The target is an MPN domain-containing protein from an Actinomycetota bacterium: MSQCMLTVATHSIEEMKQHALNGYPYESCGLLVGVRETGVVARFVPCTNVANSARVYTIDAKEHFRAEMAAEDDGYEVIGVMHSHTHSEAYPSPTDVAQAPDPGWHYVIVTLKREVPEVRSFLINSEAPEPAQIEEESISELI

The starting design is a 65-residue minibinder: LSEEERKRRAVMRLDNMIEVARIFLGESQELQATGQGDPAAVAADIAQIQKAIARRQKKKREVLQ

The two are predicted to dock like this:
Amino acid sequence: MSQCMLTVATHSIEEMKQHALNGYPYESCGLLVGVRETGVVARFVPCTNVANSARVYTIDAKEHFRAEMAAEDDGYEVIGVMHSHTHSEAYPSPTDVAQAPDPGWHYVIVTLKREVPEVRSFLINSEAPEPAQIEEESISELI
Amino acid sequence: LSEEERKRRAVMRLDNMIEVARIFLGESQELQATGQGDPAAVAADIAQIQKAIARRQKKKREVLQ
Repeated sequence: MSQCMLTVATHSIEEMKQHALNGYPYESCGLLVGVRETGVVARFVPCTNVANSARVYTIDAKEHFRAEMAAEDDGYEVIGVMHSHTHSEAYPSPTDVAQAPDPGWHYVIVTLKREVPEVRSFLINSEAPEPAQIEEESISELI
Repeated sequence: LSEEERKRRAVMRLDNMIEVARIFLGESQELQATGQGDPAAVAADIAQIQKAIARRQKKKREVLQ
């Protein structure tokens, strides 16, 4: 069975929520570093959204590359991406699906639509037929 | 997604990261050649980037086997 679960520490979830809040009203983004085979997140890496947009995100290429190098030095790899939705549900938009770079990644979305940030995680395969492109996965939170 | 398609995407991602790494390597090598910045830090950065390129080239060969 491929990855159907994201395992992440409570402090990383809080970091993602705070990063989203810090970037409001623009979309925030960052990278998930961990173990690809198990879906265990070792850390969240907050990044710069160079798009400066409330609707789309683009992670700074230098930050992405350096996160990859740092992950490899620690025996990890980048296994996913986080971005925020400022006024919509935590669910991938058509743009999110079209621009998903890797079907093996975990796509975490933090919504700020309500007063308390909400976090959901998805697998996205833009090459699949439309009804199969998005699969929500469980978040297993470690304290 | 078929095994062949997963391999193609993995190779493309590796190639993209190698190309980005080569750009940053060139920037750091220019700093070194012109004596800018802390020499030890610049040398360490160059070594780290070269190692990252070699790892991705190795992964690419393994994917293509």

The site centres on a target helix, where hydrophobic A61, F65 and M69 lie among charged K62, R66, E68 and E72. The target also offers R36 and loops carrying P101 to W105, N125 and E127.

Every structure and outcome here is a model's prediction; none comes from an experiment. Each round mutates the binder and compares it with the baseline, the best design so far.

## Round 1: F24→L

F24 sits on the binder's first helix. Its contacts are unknown, because the starting design cannot be placed reliably on the target. Should F24→L be avoided?

Prediction: No, it greatly boosts modelled binding. L24 rests against target K62, F65 and R66, so the smaller side chain may fit more easily in this sequence. L24 enters the baseline.

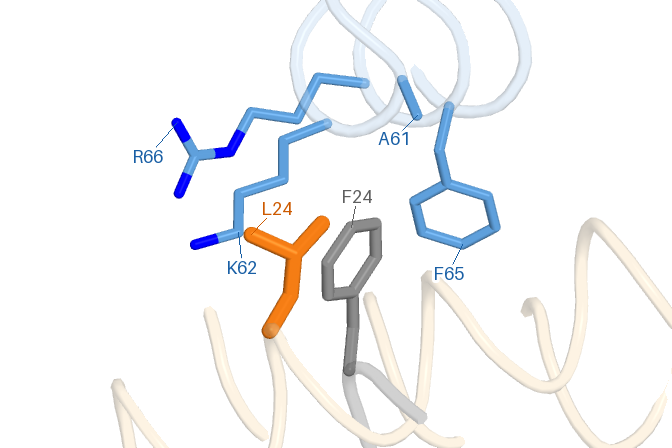
F24→L, with the old side chain in gray, the new in orange, and target A61, K62, F65 and R66 in blue. These views use one predicted model apiece and draw its polar contacts as dashes; a bond that most other predictions lack is treated as absent in the text.

## Round 2: R55→K

R55, on the binder's second helix, grazes target E72. Does R55→K help or hurt?

Prediction: Neither. K55 lies against E72 and forms a salt bridge, but that pairing apparently adds little. The baseline keeps R55.

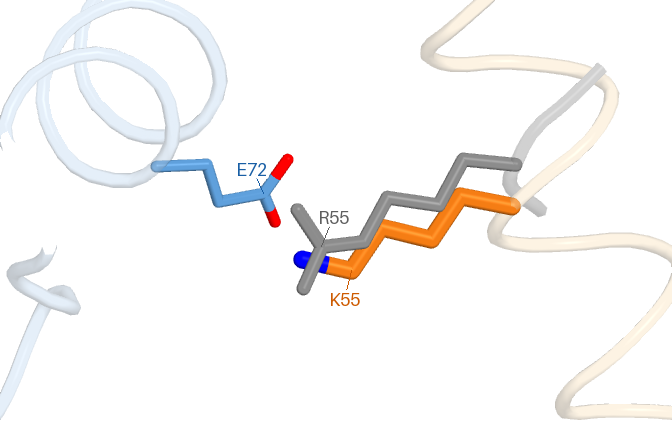
R55→K beside target E72.

## Round 3: R9→H and R55→S

Binder R9, on the first helix, forms a salt bridge with target E127, while R55 skims target E72. Would binding be better or worse after R9→H and R55→S?

Prediction: Much worse, according to the model. H9 only brushes E127, and S55 has no lasting contact. The lost bridge is a plausible cause, though neither mutation is tested alone.

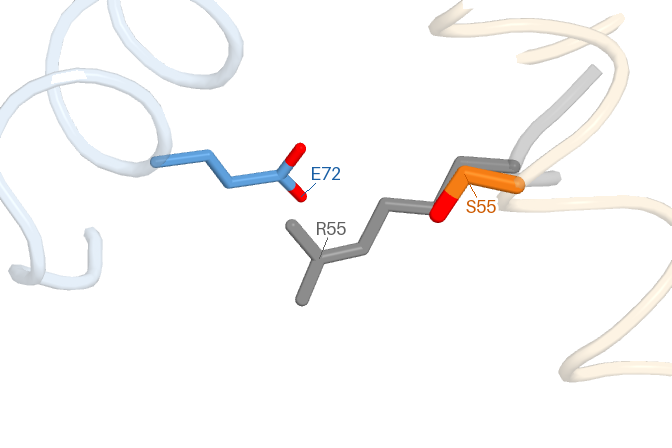
R55→S beside target E72.

## Round 4: N16→H

N16, on the binder's first helix, makes no consistent contact with the target. Is the N16→H variant a stronger binder than the baseline?

Prediction: Yes, it is expected to be stronger. H16 lightly touches target A61, and binder R56 gains a salt bridge with target E68, so the benefit may be partly indirect. H16 is carried forward.

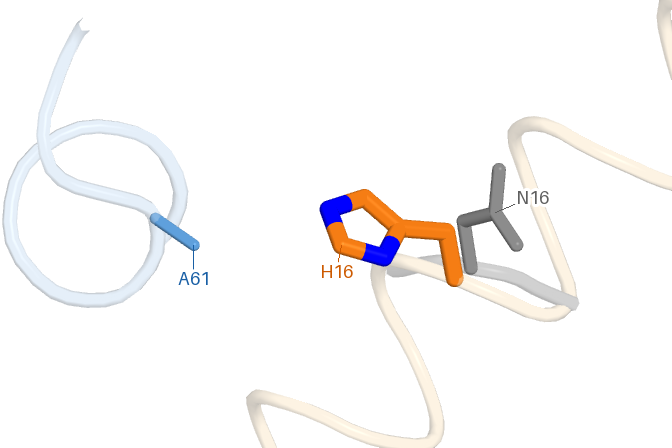
N16→H near target A61.

## Round 5: I49→V

Binder I49, on the second helix, leans on target M69. Is I49→V something I'd regret ordering?

Prediction: Not really; computed binding is about the same. V49 touches both F65 and M69 of the target, suggesting that either branched side chain suits this hydrophobic patch. The baseline is unchanged.

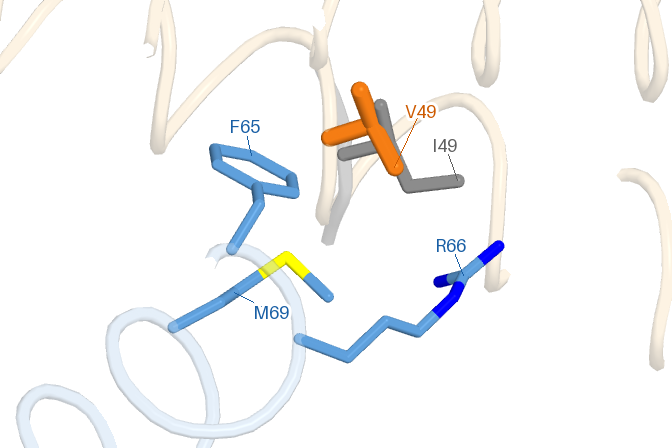
I49→V with target F65, R66 and M69.

## Round 6: L24→F and R56→Y

Binder L24 contacts target K62, F65 and R66. R56, on the binder's second helix, lies against F65 and bridges to target E68 and E72. What do L24→F and R56→Y do to the strength of the complex?

Prediction: They weaken it sharply in the model, leaving no reliable pose. Tyrosine cannot reproduce arginine's salt bridges, but the two mutations' effects cannot be separated here.

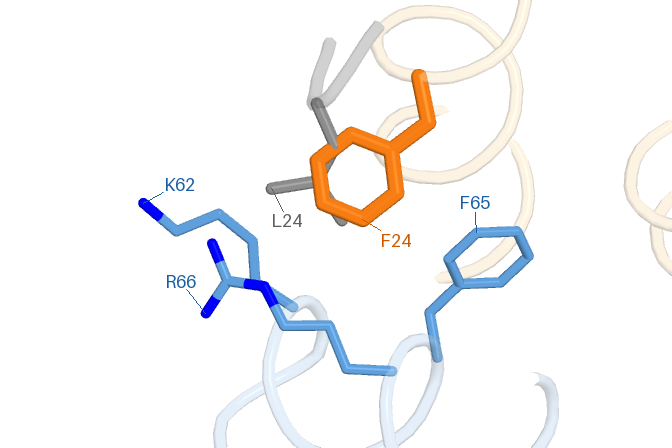
L24→F with target K62, F65 and R66.

## Round 7: R9→M and Q48→E

Binder R9 pairs with target E127, and Q48, on the second helix, sits against target M69. Should R9→M with Q48→E be avoided?

Prediction: Yes, expected binding drops steeply, and the binder's placement becomes uncertain. Removing a positive charge and adding a negative one may suit this acid-rich site poorly, though either change could be responsible.

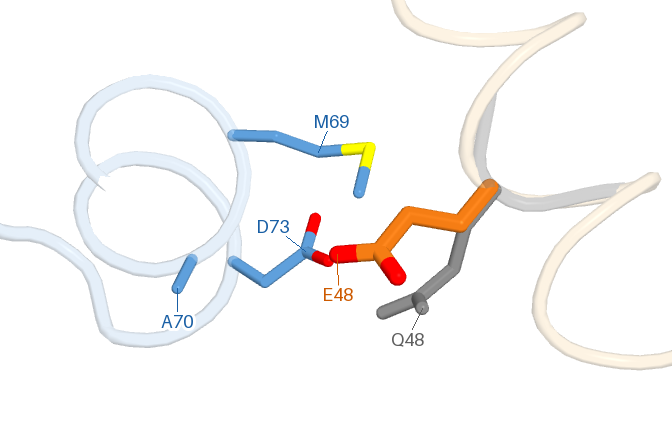
Q48→E, with the variant laid onto the earlier design's pose, near target M69, A70 and D73.

## Round 8: R56→V

Binder R56 touches target F65 while pairing with E68 and E72. Does R56→V help or hurt?

Prediction: It hurts modelled binding badly. V56 holds no stable contact, and binder R9 also loses its bridge to target E127. Valine probably lacks the reach to engage the target from here, and it has no charge to offer.

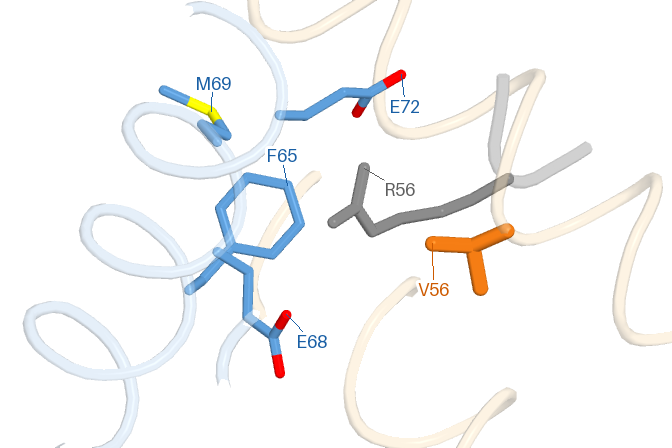
R56→V with target F65, E68, M69 and E72.

## Round 9: R56→A

Alanine trims the same arginine, with its contacts to target F65, E68 and E72, to a methyl group. Would the binder bind better or worse after R56→A?

Prediction: Far worse, apparently, with no dependable pose. Together with valine, this suggests the baseline relies on a long side chain reaching the target's glutamates.

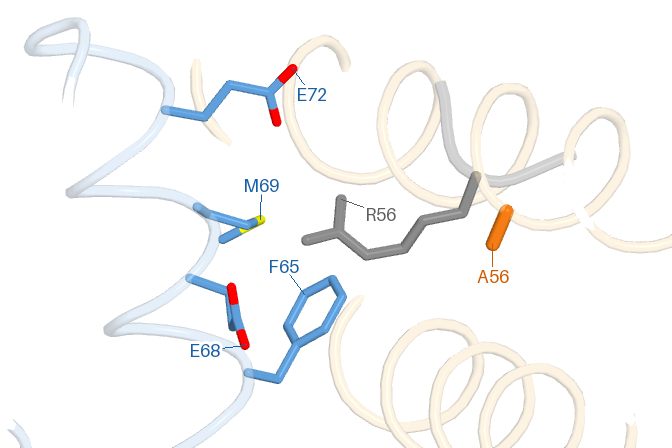
R56→A with target F65, E68, M69 and E72.

## Round 10: R55→N

In the current baseline, binder R55 rests on target E72 and forms a salt bridge with it. Is the R55→N variant a stronger binder?

Prediction: No, it is computed to be roughly equivalent. N55 gives up the contact at no clear cost. This bridge seems dispensable, perhaps because binder R56 already engages E72.

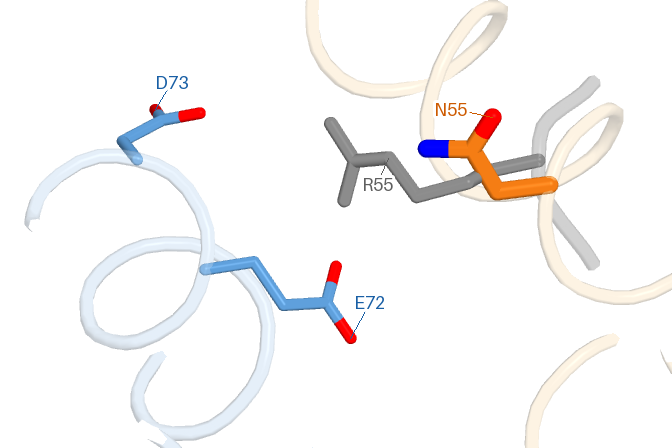
R55→N near target E72 and D73.

## Round 11: M17→F

M17, on the binder's first helix, nestles against target F65 and E68. Would I regret ordering M17→F?

Prediction: Probably; modelled binding gets much worse, and no trustworthy pose emerges. A rigid ring may not fit where a flexible, unbranched chain does.

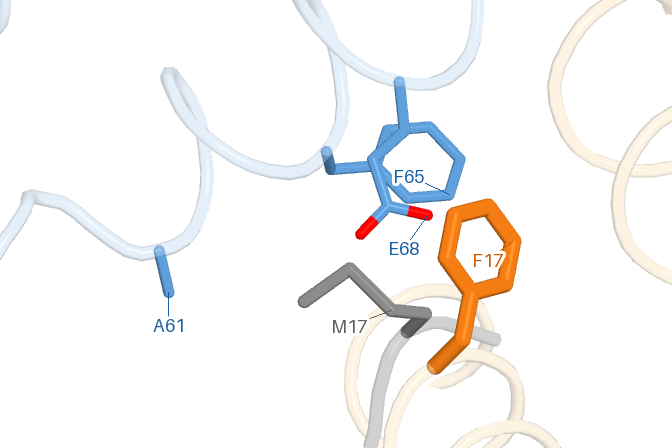
M17→F with target A61, F65 and E68.

## Round 12: E27→Y

Binder E27, on the first helix, makes a salt bridge with target K62. What does E27→Y do to the strength of the complex?

Prediction: It weakens the modelled complex. Y27 finds no steady partner, and the binder shifts. Binder L1 and R9 leave target E127, and V20 leaves target A61. Instead, binder R9 meets target P103, M12 meets target D102, and R13 approaches the like-charged target R36. The lost bridge may have helped hold the earlier pose.

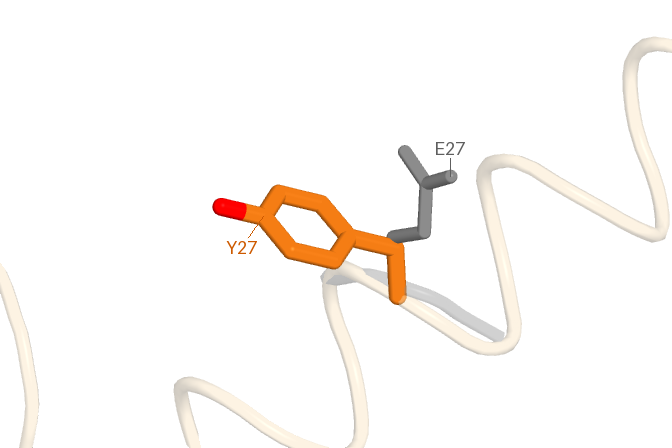
E27→Y, with the old binder laid onto the new pose and no target residue close enough to draw.

## Round 13: M17→K and R56→Y

Binder M17 and R56 both contact target F65 and E68, and R56 also bridges to target E72. Should M17→K with R56→Y be avoided?

Prediction: Yes, on this baseline computed binding falls a long way. K17 touches E68 and bridges to E72, while Y56 lies against target M69 and E72, hydrogen bonding to the latter. The pose moves: binder R8 replaces L1 and R9 at target E127, R9 and M12 reach target P103, and V20 leaves target A61. The new contacts apparently fail to repay those lost, including both positions' hold on F65.

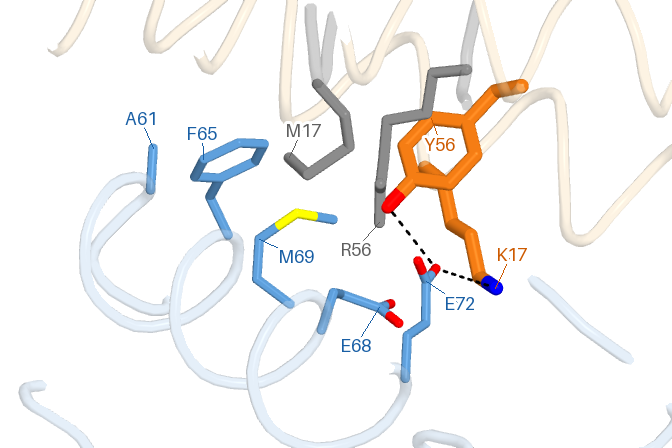
M17→K and R56→Y with target A61, F65, E68, M69 and E72.

## Round 14: K59→F

K59, late in the binder's second helix, only just reaches target E72. Does K59→F help or hurt?

Prediction: Neither. F59 makes no persistent contact, which suggests this position is peripheral. K59 stays.

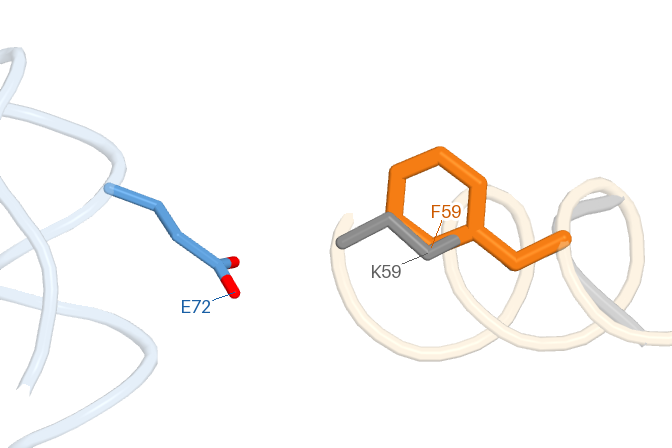
K59→F near target E72.

## Round 15: L24→F and I49→V

Binder L24 sits against target K62, F65 and R66, and I49 against target M69. Would binding be better or worse after L24→F and I49→V?

Prediction: Much better in the model, and both enter the baseline. F24 covers target A61, K62 and F65, and V49 also meets F65. The binder repositions: R9 and M12 settle on target P103, R13 nears target R36, L1 and R9 release target E127, and M17 leaves F65.

V49 alone is neutral in round 5, and F24 fares poorly in the starting design and round 6, both of which carry I49. Perhaps the smaller valine lets the ring settle beside target F65, but L24→F is never tested alone with H16, so the credit belongs to the pair.

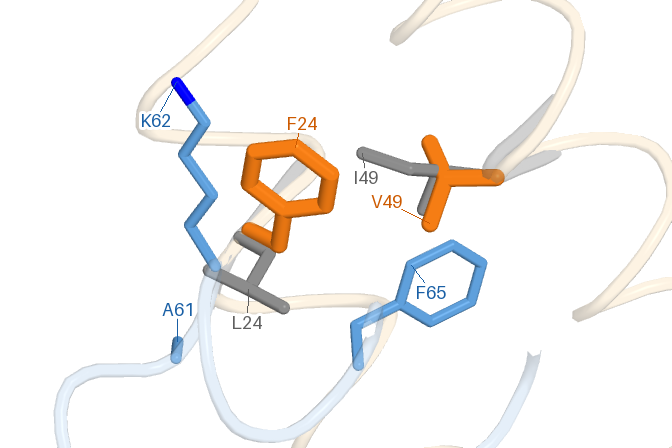
L24→F and I49→V, with the old binder laid onto the new pose, beside target A61, K62 and F65.

## Round 16: M17→K and R56→Y

Binder M17 now touches only target E68, while R56 still contacts target F65, E68 and E72. Is the M17→K, R56→Y variant a stronger binder than this baseline?

Prediction: No, it is expected to be about equal, and is not kept. K17 again touches E68 and bridges to E72, Y56 rests on and hydrogen bonds to E72, and binder A52 gains target M69. The pair may cost less than in round 13 because M17 no longer has an F65 contact to lose.

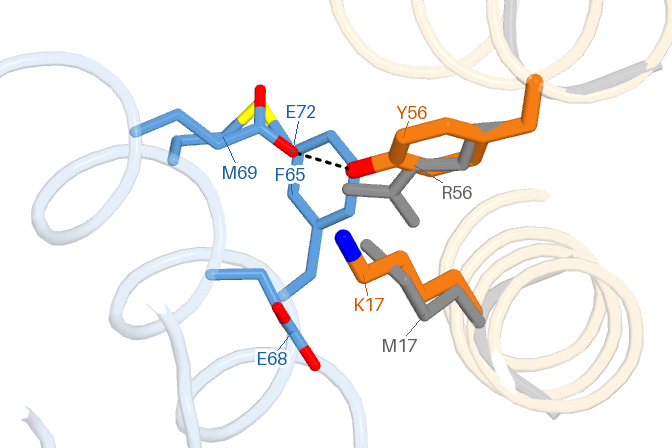
M17→K and R56→Y with target F65, E68, M69 and E72.

## Round 17: M17→K

Binder M17 lies against target E68. Is M17→K alone something I'd regret ordering?

Prediction: Not really; modelled binding hardly changes. K17 keeps the E68 contact without forming a salt bridge, so its flexible chain probably just stands in for methionine's. M17 stays.

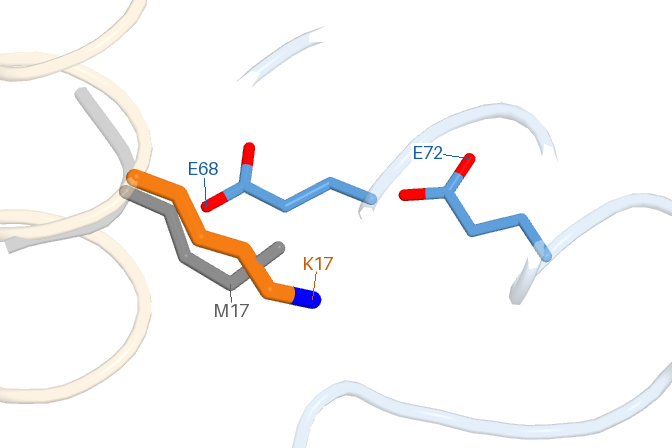
M17→K with target E68 and E72.

## Round 18: M12→W and A52→Q

Binder M12, on the first helix, rests on target P103, and A52, on the second, on target F65. What do M12→W and A52→Q do to the strength of the complex?

Prediction: They greatly weaken the computed complex. Both keep their partners, with W12 adding target E127 and Q52 adding target M69. Binder M17 regains F65, but V20 trades F65 for target A61, and R56 loses both F65 and its bridge to target E68. The added bulk may crowd out more useful contacts, though neither mutation can be blamed alone.

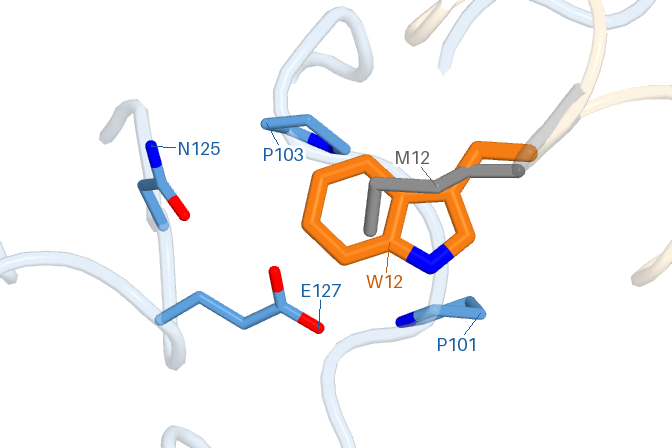
M12→W with target P101, P103, N125 and E127.

## What this target wants

The best design comes from round 15 and differs from the start only by N16→H and I49→V: LSEEERKRRAVMRLDHMIEVARIFLGESQELQATGQGDPAAVAADIAQVQKAIARRQKKKREVLQ

It is predicted to bind far better than the starting design, with a confidently modelled interface.

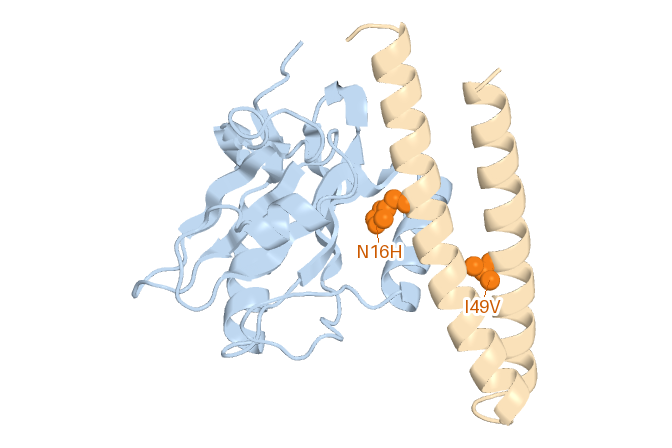
The final complex, with the target in pale blue, the binder in pale orange, and the changed side chains H16 and V49 as orange spheres.

The predictions favor surrounding target F65 with mostly compact hydrophobic side chains: binder V20, A21, V49 and A52, joined by F24 and Q48. Phenylalanine at 24 does well alongside H16 and V49, whereas leucine is preferred in the starting sequence. At the loops, binder H16 lies on target P101 and W105, and the long chains of R9 and M12 on target P103.

Around that core, they favor arginine at binder position 56, which touches F65 and bridges to target E68 and E72, while binder D45 pairs with target R66. Tyrosine at 56 is tolerated only alongside K17 on the final baseline. There, position 17 accepts flexible methionine or lysine, and in earlier baselines the single changes at 55 and 59 matter little.

The predictions argue against short side chains at binder position 56, phenylalanine at 17, tyrosine at 27, and enlarging 12 and 52 together. Both double mutants that replace R9 also fare badly. These preferences can depend on context, so a mutation is worth reassessing whenever the pose moves.